Changes to an antibody Fv against a DUF1579 domain-containing protein

The target is a DUF1579 domain-containing protein from Enteractinococcus helveticum.

Target sequence (residues written without a prefix): MRNEFLEKFGVLIGHWDMMLSDAWFLEPRDTEVQGAATFEWIRDAFIGMRSQLGGEPSYDLMIGYSDARQSYIALYHDERGVSRVFNMTFEGATWNLWRDDPDFYQRFIADVRGEEIAGRWEASEDQGKTWRKDYDLTFRRTVEH

Starting Fv (heavy chain H: and light chain L:, each numbered sequentially): VH: EVQLQQSGAELVKPGASVKLSCTASGFTYDIQITHWVKQRPEQGLEWIGRIVANFGNIKYDPKFQGKATITADTSSNSAYLQLSSLTSEDTAVYYCSRPMGDFGLRYWGQGTLVTVSA VL: DIQMTQSPSSLSASLGGKVTITCKASQDIDSYLAWYQHKPGKGPRLLIHYASTLAPGIPSRFSGSGSGRDYSFSISNLEPEDIATYYCLQEYSGYTFGGGTKLEIK

Co-folded model of the target and the binder:
Amino acid sequence: MRNEFLEKFGVLIGHWDMMLSDAWFLEPRDTEVQGAATFEWIRDAFIGMRSQLGGEPSYDLMIGYSDARQSYIALYHDERGVSRVFNMTFEGATWNLWRDDPDFYQRFIADVRGEEIAGRWEASEDQGKTWRKDYDLTFRRTVEH
Amino acid sequence: EVQLQQSGAELVKPGASVKLSCTASGFTYDIQITHWVKQRPEQGLEWIGRIVANFGNIKYDPKFQGKATITADTSSNSAYLQLSSLTSEDTAVYYCSRPMGDFGLRYWGQGTLVTVSA
Amino acid sequence: DIQMTQSPSSLSASLGGKVTITCKASQDIDSYLAWYQHKPGKGPRLLIHYASTLAPGIPSRFSGSGSGRDYSFSISNLEPEDIATYYCLQEYSGYTFGGGTKLEIK
Repeated sequence: MRNEFLEKFGVLIGHWDMMLSDAWFLEPRDTEVQGAATFEWIRDAFIGMRSQLGGEPSYDLMIGYSDARQSYIALYHDERGVSRVFNMTFEGATWNLWRDDPDFYQRFIADVRGEEIAGRWEASEDQGKTWRKDYDLTFRRTVEH
Repeated sequence: EVQLQQSGAELVKPGASVKLSCTASGFTYDIQITHWVKQRPEQGLEWIGRIVANFGNIKYDPKFQGKATITADTSSNSAYLQLSSLTSEDTAVYYCSRPMGDFGLRYWGQGTLVTVSA
Repeated sequence: DIQMTQSPSSLSASLGGKVTITCKASQDIDSYLAWYQHKPGKGPRLLIHYASTLAPGIPSRFSGSGSGRDYSFSISNLEPEDIATYYCLQEYSGYTFGGGTKLEIK
């Protein structure tokens, strides 16, 4: 029996081609980086995500519901050994992740529409007064043949 | 606090190579970019190049193509500048720098003096 | 290659006064220009980015303006600590420093 709190995130389940684009830090600015992500149920209780960009492992998420906070969280890990806790919502077609931690503020804002997730990562060094896009990140369901 | 610590001064002979290091502490931003900048006596600053460690994306100023090799090691939060076939024109102070977001080159190392002398 | 022409190469001014330094790019750089202060024995210090935005911790007596190819940097209410060399840096395509401006306080 699947975790009912996470059923609305079931739209994420599956295999996706990823594209990083419009990154301020890549030159030329139209440089694109291809990748892939897989979202899967973990013991019907959580949703796990694994990803790669440019042929290298990127980051993983473990998505769950916090009963104590009555809200969703995503546990983030990457190959540097960095761990982060994101707050998460999915309202209408809009999927948001954010954290307001002492090092810097960070968010992912995306629209989820069937075969496509169109999102962007942003950061703030001034505690959310100004935000700057780091890059666009889009997901398109992988066509299996 | 973010700090960029550069390796110590070098005294080297013409024709040799040298490898300089820059290690960040307190830097947790996801996009790890290191720039290298040259400052010769009585000369201004010159941009050498930069590496985006996350993707191995490297760009050099054309003047330094073949002279400089920039590398990085994300596990140690370090970047390196190798200078080859040293001449007296390579005698300079070399700085590393890292941006945080697209807000300019915010963090700077203390500089490494390289002296090329027979 | 984008070339940067910085003027003047040196300046002498009085305490409490105001100075203005200019940089001209060889092409439109869409405000991707920063200003740095450099003192002997220390690394450069970011003062202004994106033509006019003060970096964190920089006093408002530093200012920047301009667009396209033409950019200006000003220091008002000059203090002894402002003795330094100042550089513009274009960040639009590659990275190019201006030639620098040595500032002396008389």

All structures and binding outcomes described here are computed predictions, not measurements.

1. The first variant is H:Y29W/L:Y92E. In CDR-H1, H:Y29 lies against W24, F104 and D134 and hydrogen-bonds to D134 and, through its backbone, to R80. In CDR-L3, L:Y92 only grazes E27. The pair is predicted to leave binding about the same, and the starting design remains the current lead. Tryptophan keeps the tyrosine's contacts and adds F25, while L:E92 forms a backbone hydrogen bond with R29. Elsewhere, H:I33 loses its packing with W24, and H:D102 with R132. Tryptophan probably fits because it too combines an aromatic surface with a hydrogen-bond donor.

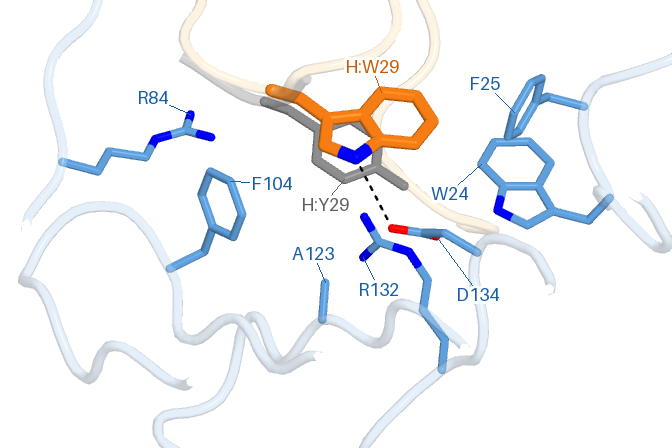
H:Y29W near W24, F25, F104 and D134, with the old side chain in gray, the new one in orange and target residues in blue. In every panel, a dashed line is a polar contact in that particular model; a bond that most other predictions lack is treated as absent in the text.

2. H:P99K/H:R106K alters CDR-H3, where H:P99 rests against W24 and H:R106 forms a salt bridge with E125. The changes are predicted to be harmless but bring no gain, and neither is kept. H:K99 still meets W24, H:K106 finds no steady partner, and H:D102 no longer presses against R132. The lost bridge may contribute little.

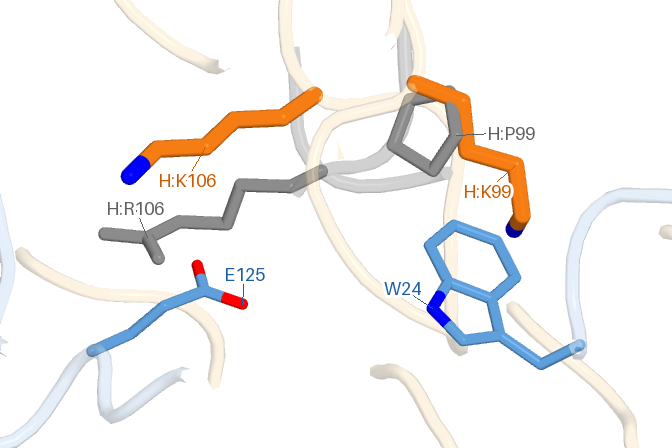
H:P99K/H:R106K with target residues W24 and E125.

3. H:N57Q/H:D102S spans two loops. H:N57 in CDR-H2 touches L26, and H:D102 in CDR-H3 contacts W24 and forms a salt bridge with R132. This variant is predicted to bind better and becomes the current lead. H:Q57 retains L26, reaches E27 and hydrogen-bonds to its backbone, whereas H:S102 merely brushes R132. Glutamine's extra methylene plausibly brings the amide within reach of the target loop, although the paired changes prevent assigning credit.

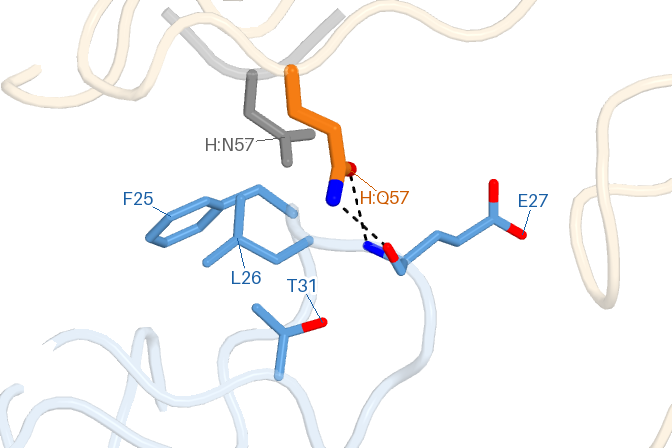
H:N57Q beside target residues F25, L26, E27 and T31.

4. H:Y29D replaces the tyrosine that, in the current lead, contacts W24 and F104 and hydrogen-bonds to R132 and D134. The change is predicted to destabilize the complex and is dropped. Only the backbone hydrogen bond to R80 survives. Aspartate is probably too small to cover the aromatic residues, and it brings a negative charge toward D134.

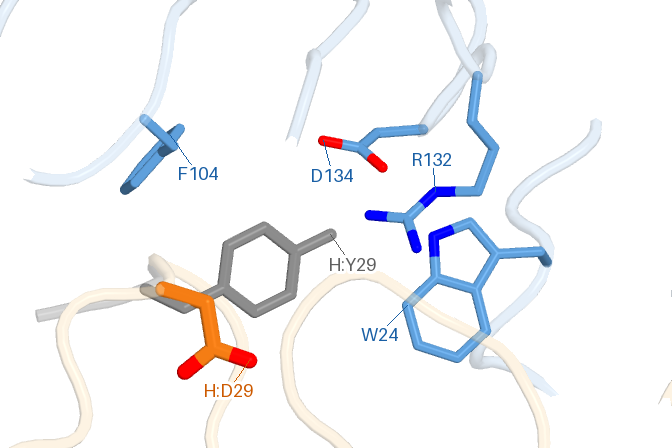
H:Y29D with target residues W24, F104, R132 and D134.

5. H:R106K now appears alone, replacing the arginine paired with E125. Predicted binding is essentially unchanged, so the current lead stands. The lysine keeps the positive charge but makes only marginal contact with E125. As in variant 2, this salt bridge seems dispensable.

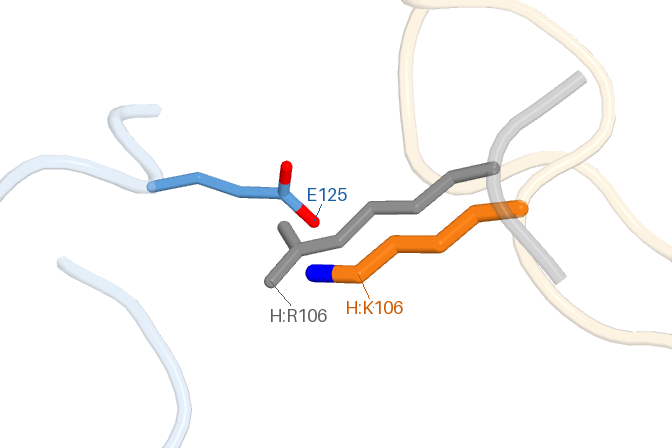
H:R106K with target residue E125.

6. H:F55V/H:S102D shrinks a CDR-H2 side chain and restores the original aspartate in CDR-H3. H:F55 lies across L20, F25, L26 and V33, while H:S102 has little contact with R132. The combination is predicted to boost binding, and both changes enter the current lead. H:V55 retains only V33, H:D102 sits near the similarly charged E125, and H:I31 gains contact with Y135. These contacts do not readily explain the improvement. A smaller residue at H:55 may let the loops settle differently, but neither change is tested alone.

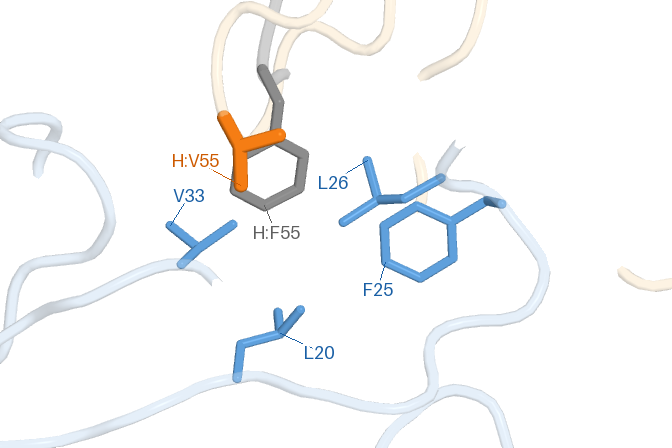
H:F55V with target residues L20, F25, L26 and V33.

7. H:R50L/H:Q57I makes two CDR-H2 positions hydrophobic. H:R50 hydrogen-bonds to the backbone of F25, and H:Q57 to that of E27 while also touching L26. By the model, the variant is much less likely to bind, and it is discarded. H:L50 has no stable target contact, H:I57 keeps only L26, and H:K59 loses its packing with E27. Neither new side chain can hydrogen-bond, which suggests that this target loop needs polar partners for its backbone. The share of each change is unknown.

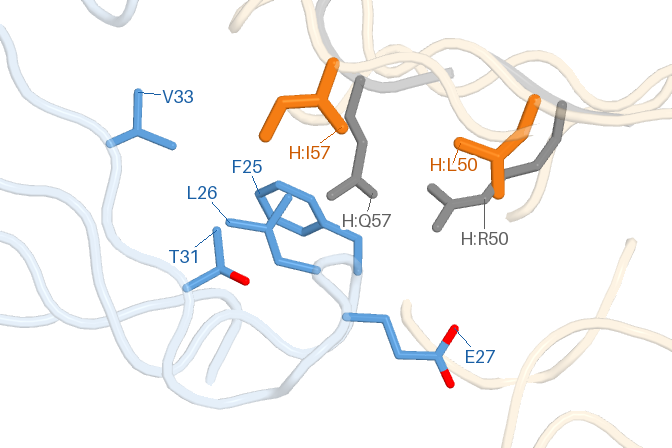
H:R50L/H:Q57I with target residues F25, L26, E27, T31 and V33.

8. H:Y29S/H:I33F makes one CDR-H1 residue smaller and another larger. H:Y29 occupies its site among W24, F104, R132 and D134, and H:I33 leans on W24 and F25. The pair is predicted to be very harmful and is not retained. The model cannot place this variant on the target reliably, so no new contacts can be described. Losing the tyrosine ring is a plausible cause, given variant 4, and phenylalanine may also crowd W24 and F25.

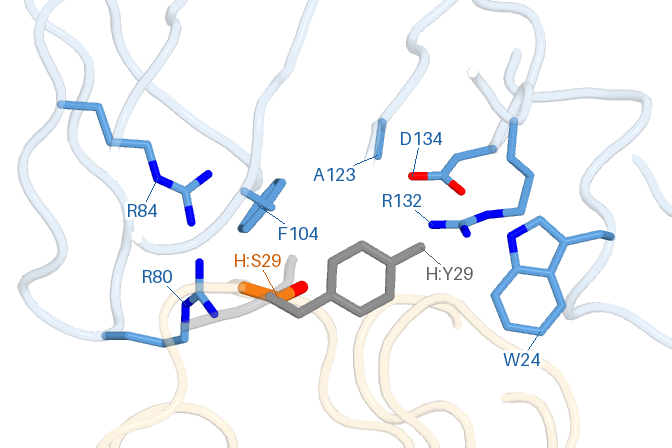
H:Y29S, with the variant laid onto the earlier design's pose, near W24, R80, F104, R132 and D134.

9. H:D30L replaces a CDR-H1 aspartate that forms salt bridges with R80 and R84 and a hydrogen bond with Q106, while lying close to the acidic D78. The change is predicted to diminish binding sharply, and the aspartate stays. Leucine instead contacts Y76, W121 and Y135, and L:S93 gains a hydrogen bond to E27. The new hydrophobic packing apparently cannot make up for leaving the arginines without their counter-charge.

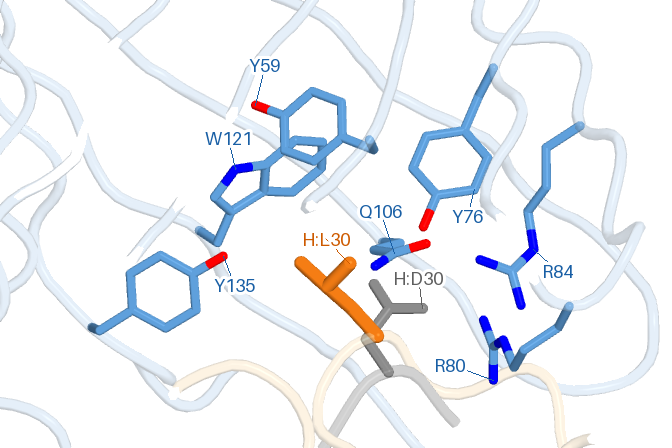
H:D30L among target residues including Y76, R80, R84, Q106, W121 and Y135.

10. H:Y29F removes the hydroxyl from the tyrosine that hydrogen-bonds to R132 and D134 and nestles against W24 and F104. This variant is predicted to bind worse and is set aside. Phenylalanine contacts W24, F25 and D134 and keeps the backbone bond to R80, but loses F104 and the side-chain hydrogen bonds. H:T28 also loses its hydrogen bond to D103, although H:F27 gains contact with V82, H:N77 with R80, and L:S93 with E27. A ring alone seems insufficient, since tyrosine and the tolerated tryptophan both donate a hydrogen bond to D134.

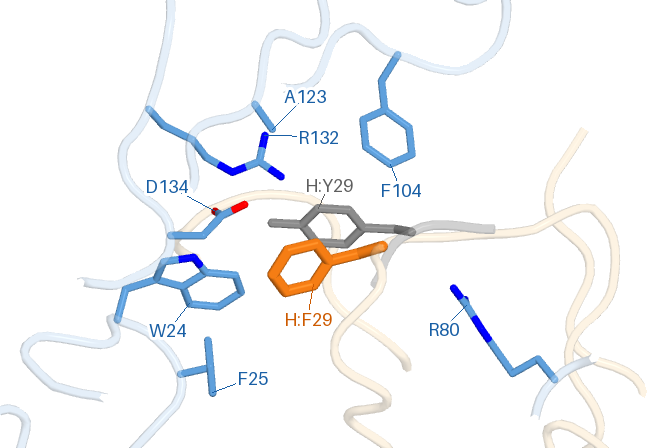
H:Y29F with target residues including W24, F25, F104, R132 and D134.

11. H:G101I adds a side chain in CDR-H3, where glycine only skims W24, E125 and R132. It is predicted to stabilize the complex and is carried into the current lead. Isoleucine fits against A123, S124, E125 and R132 and forms a backbone hydrogen bond with W24. H:F103 also gains contact with W24, and H:Y29 trades its hydrogen bond to R132 for one to W24. The branched side chain probably fills space that glycine leaves empty and may also stiffen the loop.

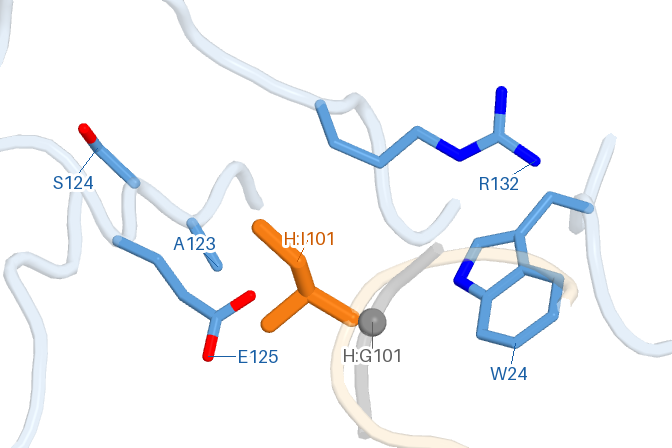
H:G101I with target residues W24, A123, S124, E125 and R132.

12. H:F103Y adds a hydroxyl to the CDR-H3 ring resting on W24. The change is predicted to be neutral, and phenylalanine is kept. Tyrosine preserves the packing and adds a hydrogen bond to the W24 backbone. That bond may do little more than replace interactions with water.

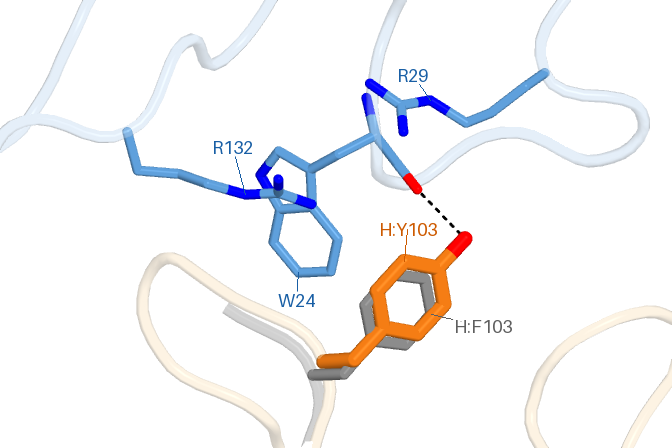
H:F103Y with target residues W24, R29 and R132.

13. H:D102H replaces an aspartate that, in the current lead, again lies against R132 and forms a salt bridge with it. The variant is less likely to bind, by the model, and is not adopted. Histidine makes only glancing contact with W24, E125 and R132. H:T28 loses its packing with D103, and H:P99 with W24, while H:D30 is no longer close to D78. Because serine at H:102 also lacks the bridge yet appears in an improved variant, histidine's bulk may matter as well as the lost charge.

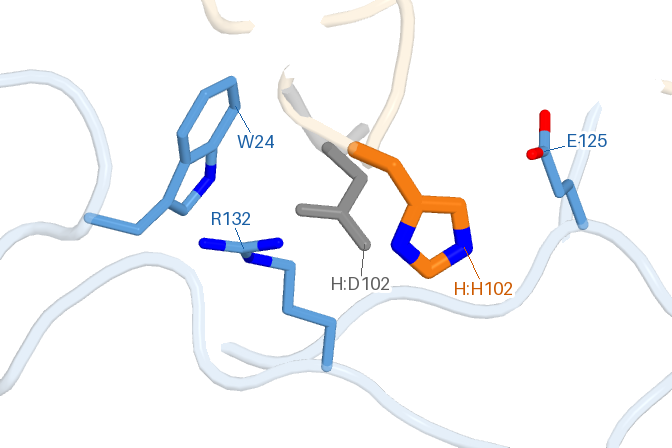
H:D102H with target residues W24, E125 and R132.

14. H:F27L alters a CDR-H1 residue that scarcely reaches R80. The model predicts no appreciable difference in binding, and the current lead is unchanged. Leucine is equally peripheral, so either hydrophobic side chain seems adequate here.

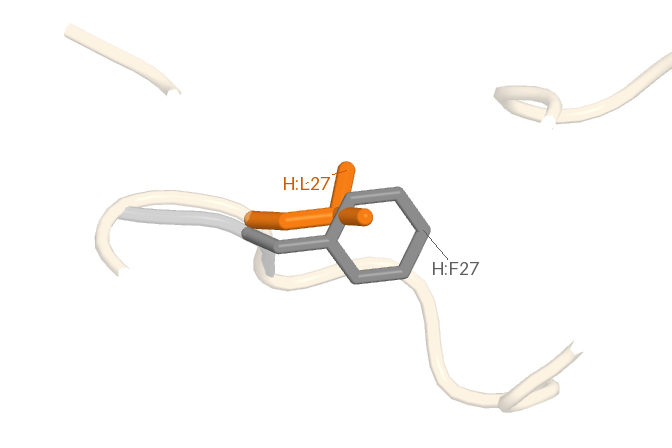
H:F27L, with no target residue close enough to be drawn.

15. H:Q32V/H:V52F changes a CDR-H1 residue with only slight contact to R80 and a CDR-H2 residue seated against F25 and L26. The pair is predicted to destabilize the complex severely, and neither change is kept. Both new residues retain their predecessors' partners, H:Y29 gains packing with W24, and H:V55 with L53 and G54. However, H:R50 loses its hydrogen bond to F25, H:I33 its contact with W24, and H:Q57 its packing with L26. The larger ring may push neighboring residues off the target loop, though an effect of H:Q32V cannot be excluded.

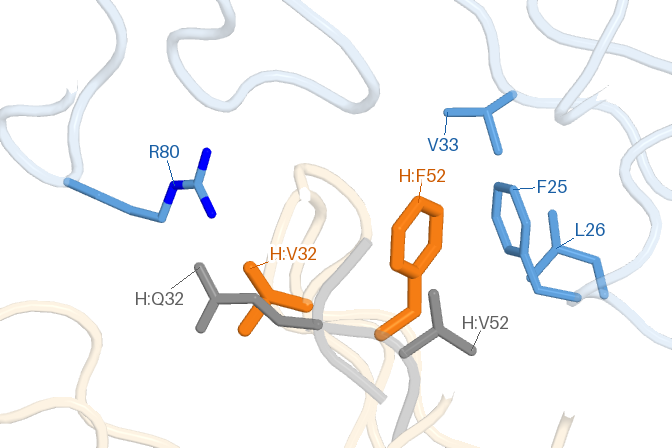
H:Q32V/H:V52F with target residues F25, L26, V33 and R80.

The best design overall is variant 11, which differs from the start by H:F55V/H:N57Q/H:G101I. It is predicted to bind far better than the starting Fv, and its interface is modelled with confidence.

Final sequence: VH: EVQLQQSGAELVKPGASVKLSCTASGFTYDIQITHWVKQRPEQGLEWIGRIVANVGQIKYDPKFQGKATITADTSSNSAYLQLSSLTSEDTAVYYCSRPMIDFGLRYWGQGTLVTVSA VL: DIQMTQSPSSLSASLGGKVTITCKASQDIDSYLAWYQHKPGKGPRLLIHYASTLAPGIPSRFSGSGSGRDYSFSISNLEPEDIATYYCLQEYSGYTFGGGTKLEIK

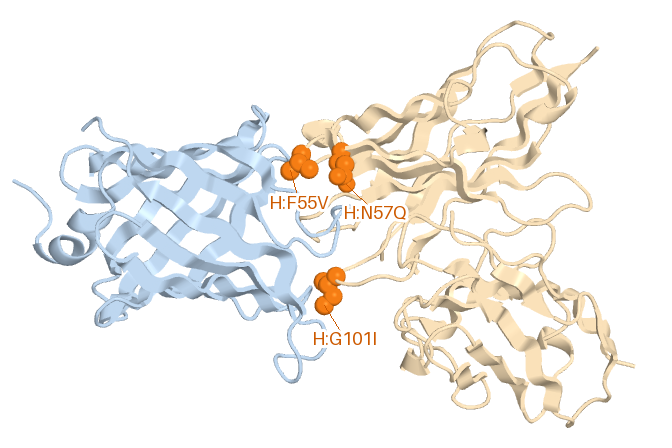
The whole final complex, with the target in pale blue, the binder in pale orange and the side chains that differ from the start as orange spheres.

Against this target, the predictions favor an interface carried mainly by the heavy chain. H:29 needs an aromatic side chain that can donate a hydrogen bond to D134, and H:30 an acidic one facing R80 and R84. Along the loop from W24 to E27, the favored arrangement has compact hydrophobic residues at H:33, H:52 and H:55, with arginine at H:50 and glutamine at H:57 bonding to the target backbone. Evidence for these loop-facing positions comes only from paired changes. In CDR-H3, isoleucine is favored over glycine at H:101, against A123 to E125 and R132, and aspartate over histidine at H:102. H:27, H:103 and H:106 tolerate conservative changes without predicted gain.

The predictions argue against removing the ring or the donor at H:29 and against exchanging the polar contacts of H:30, or of H:50 and H:57 together, for hydrophobic packing. More tentatively, they disfavor bulky rings at H:33 and H:52, where the binder already meets W24, F25 and L26.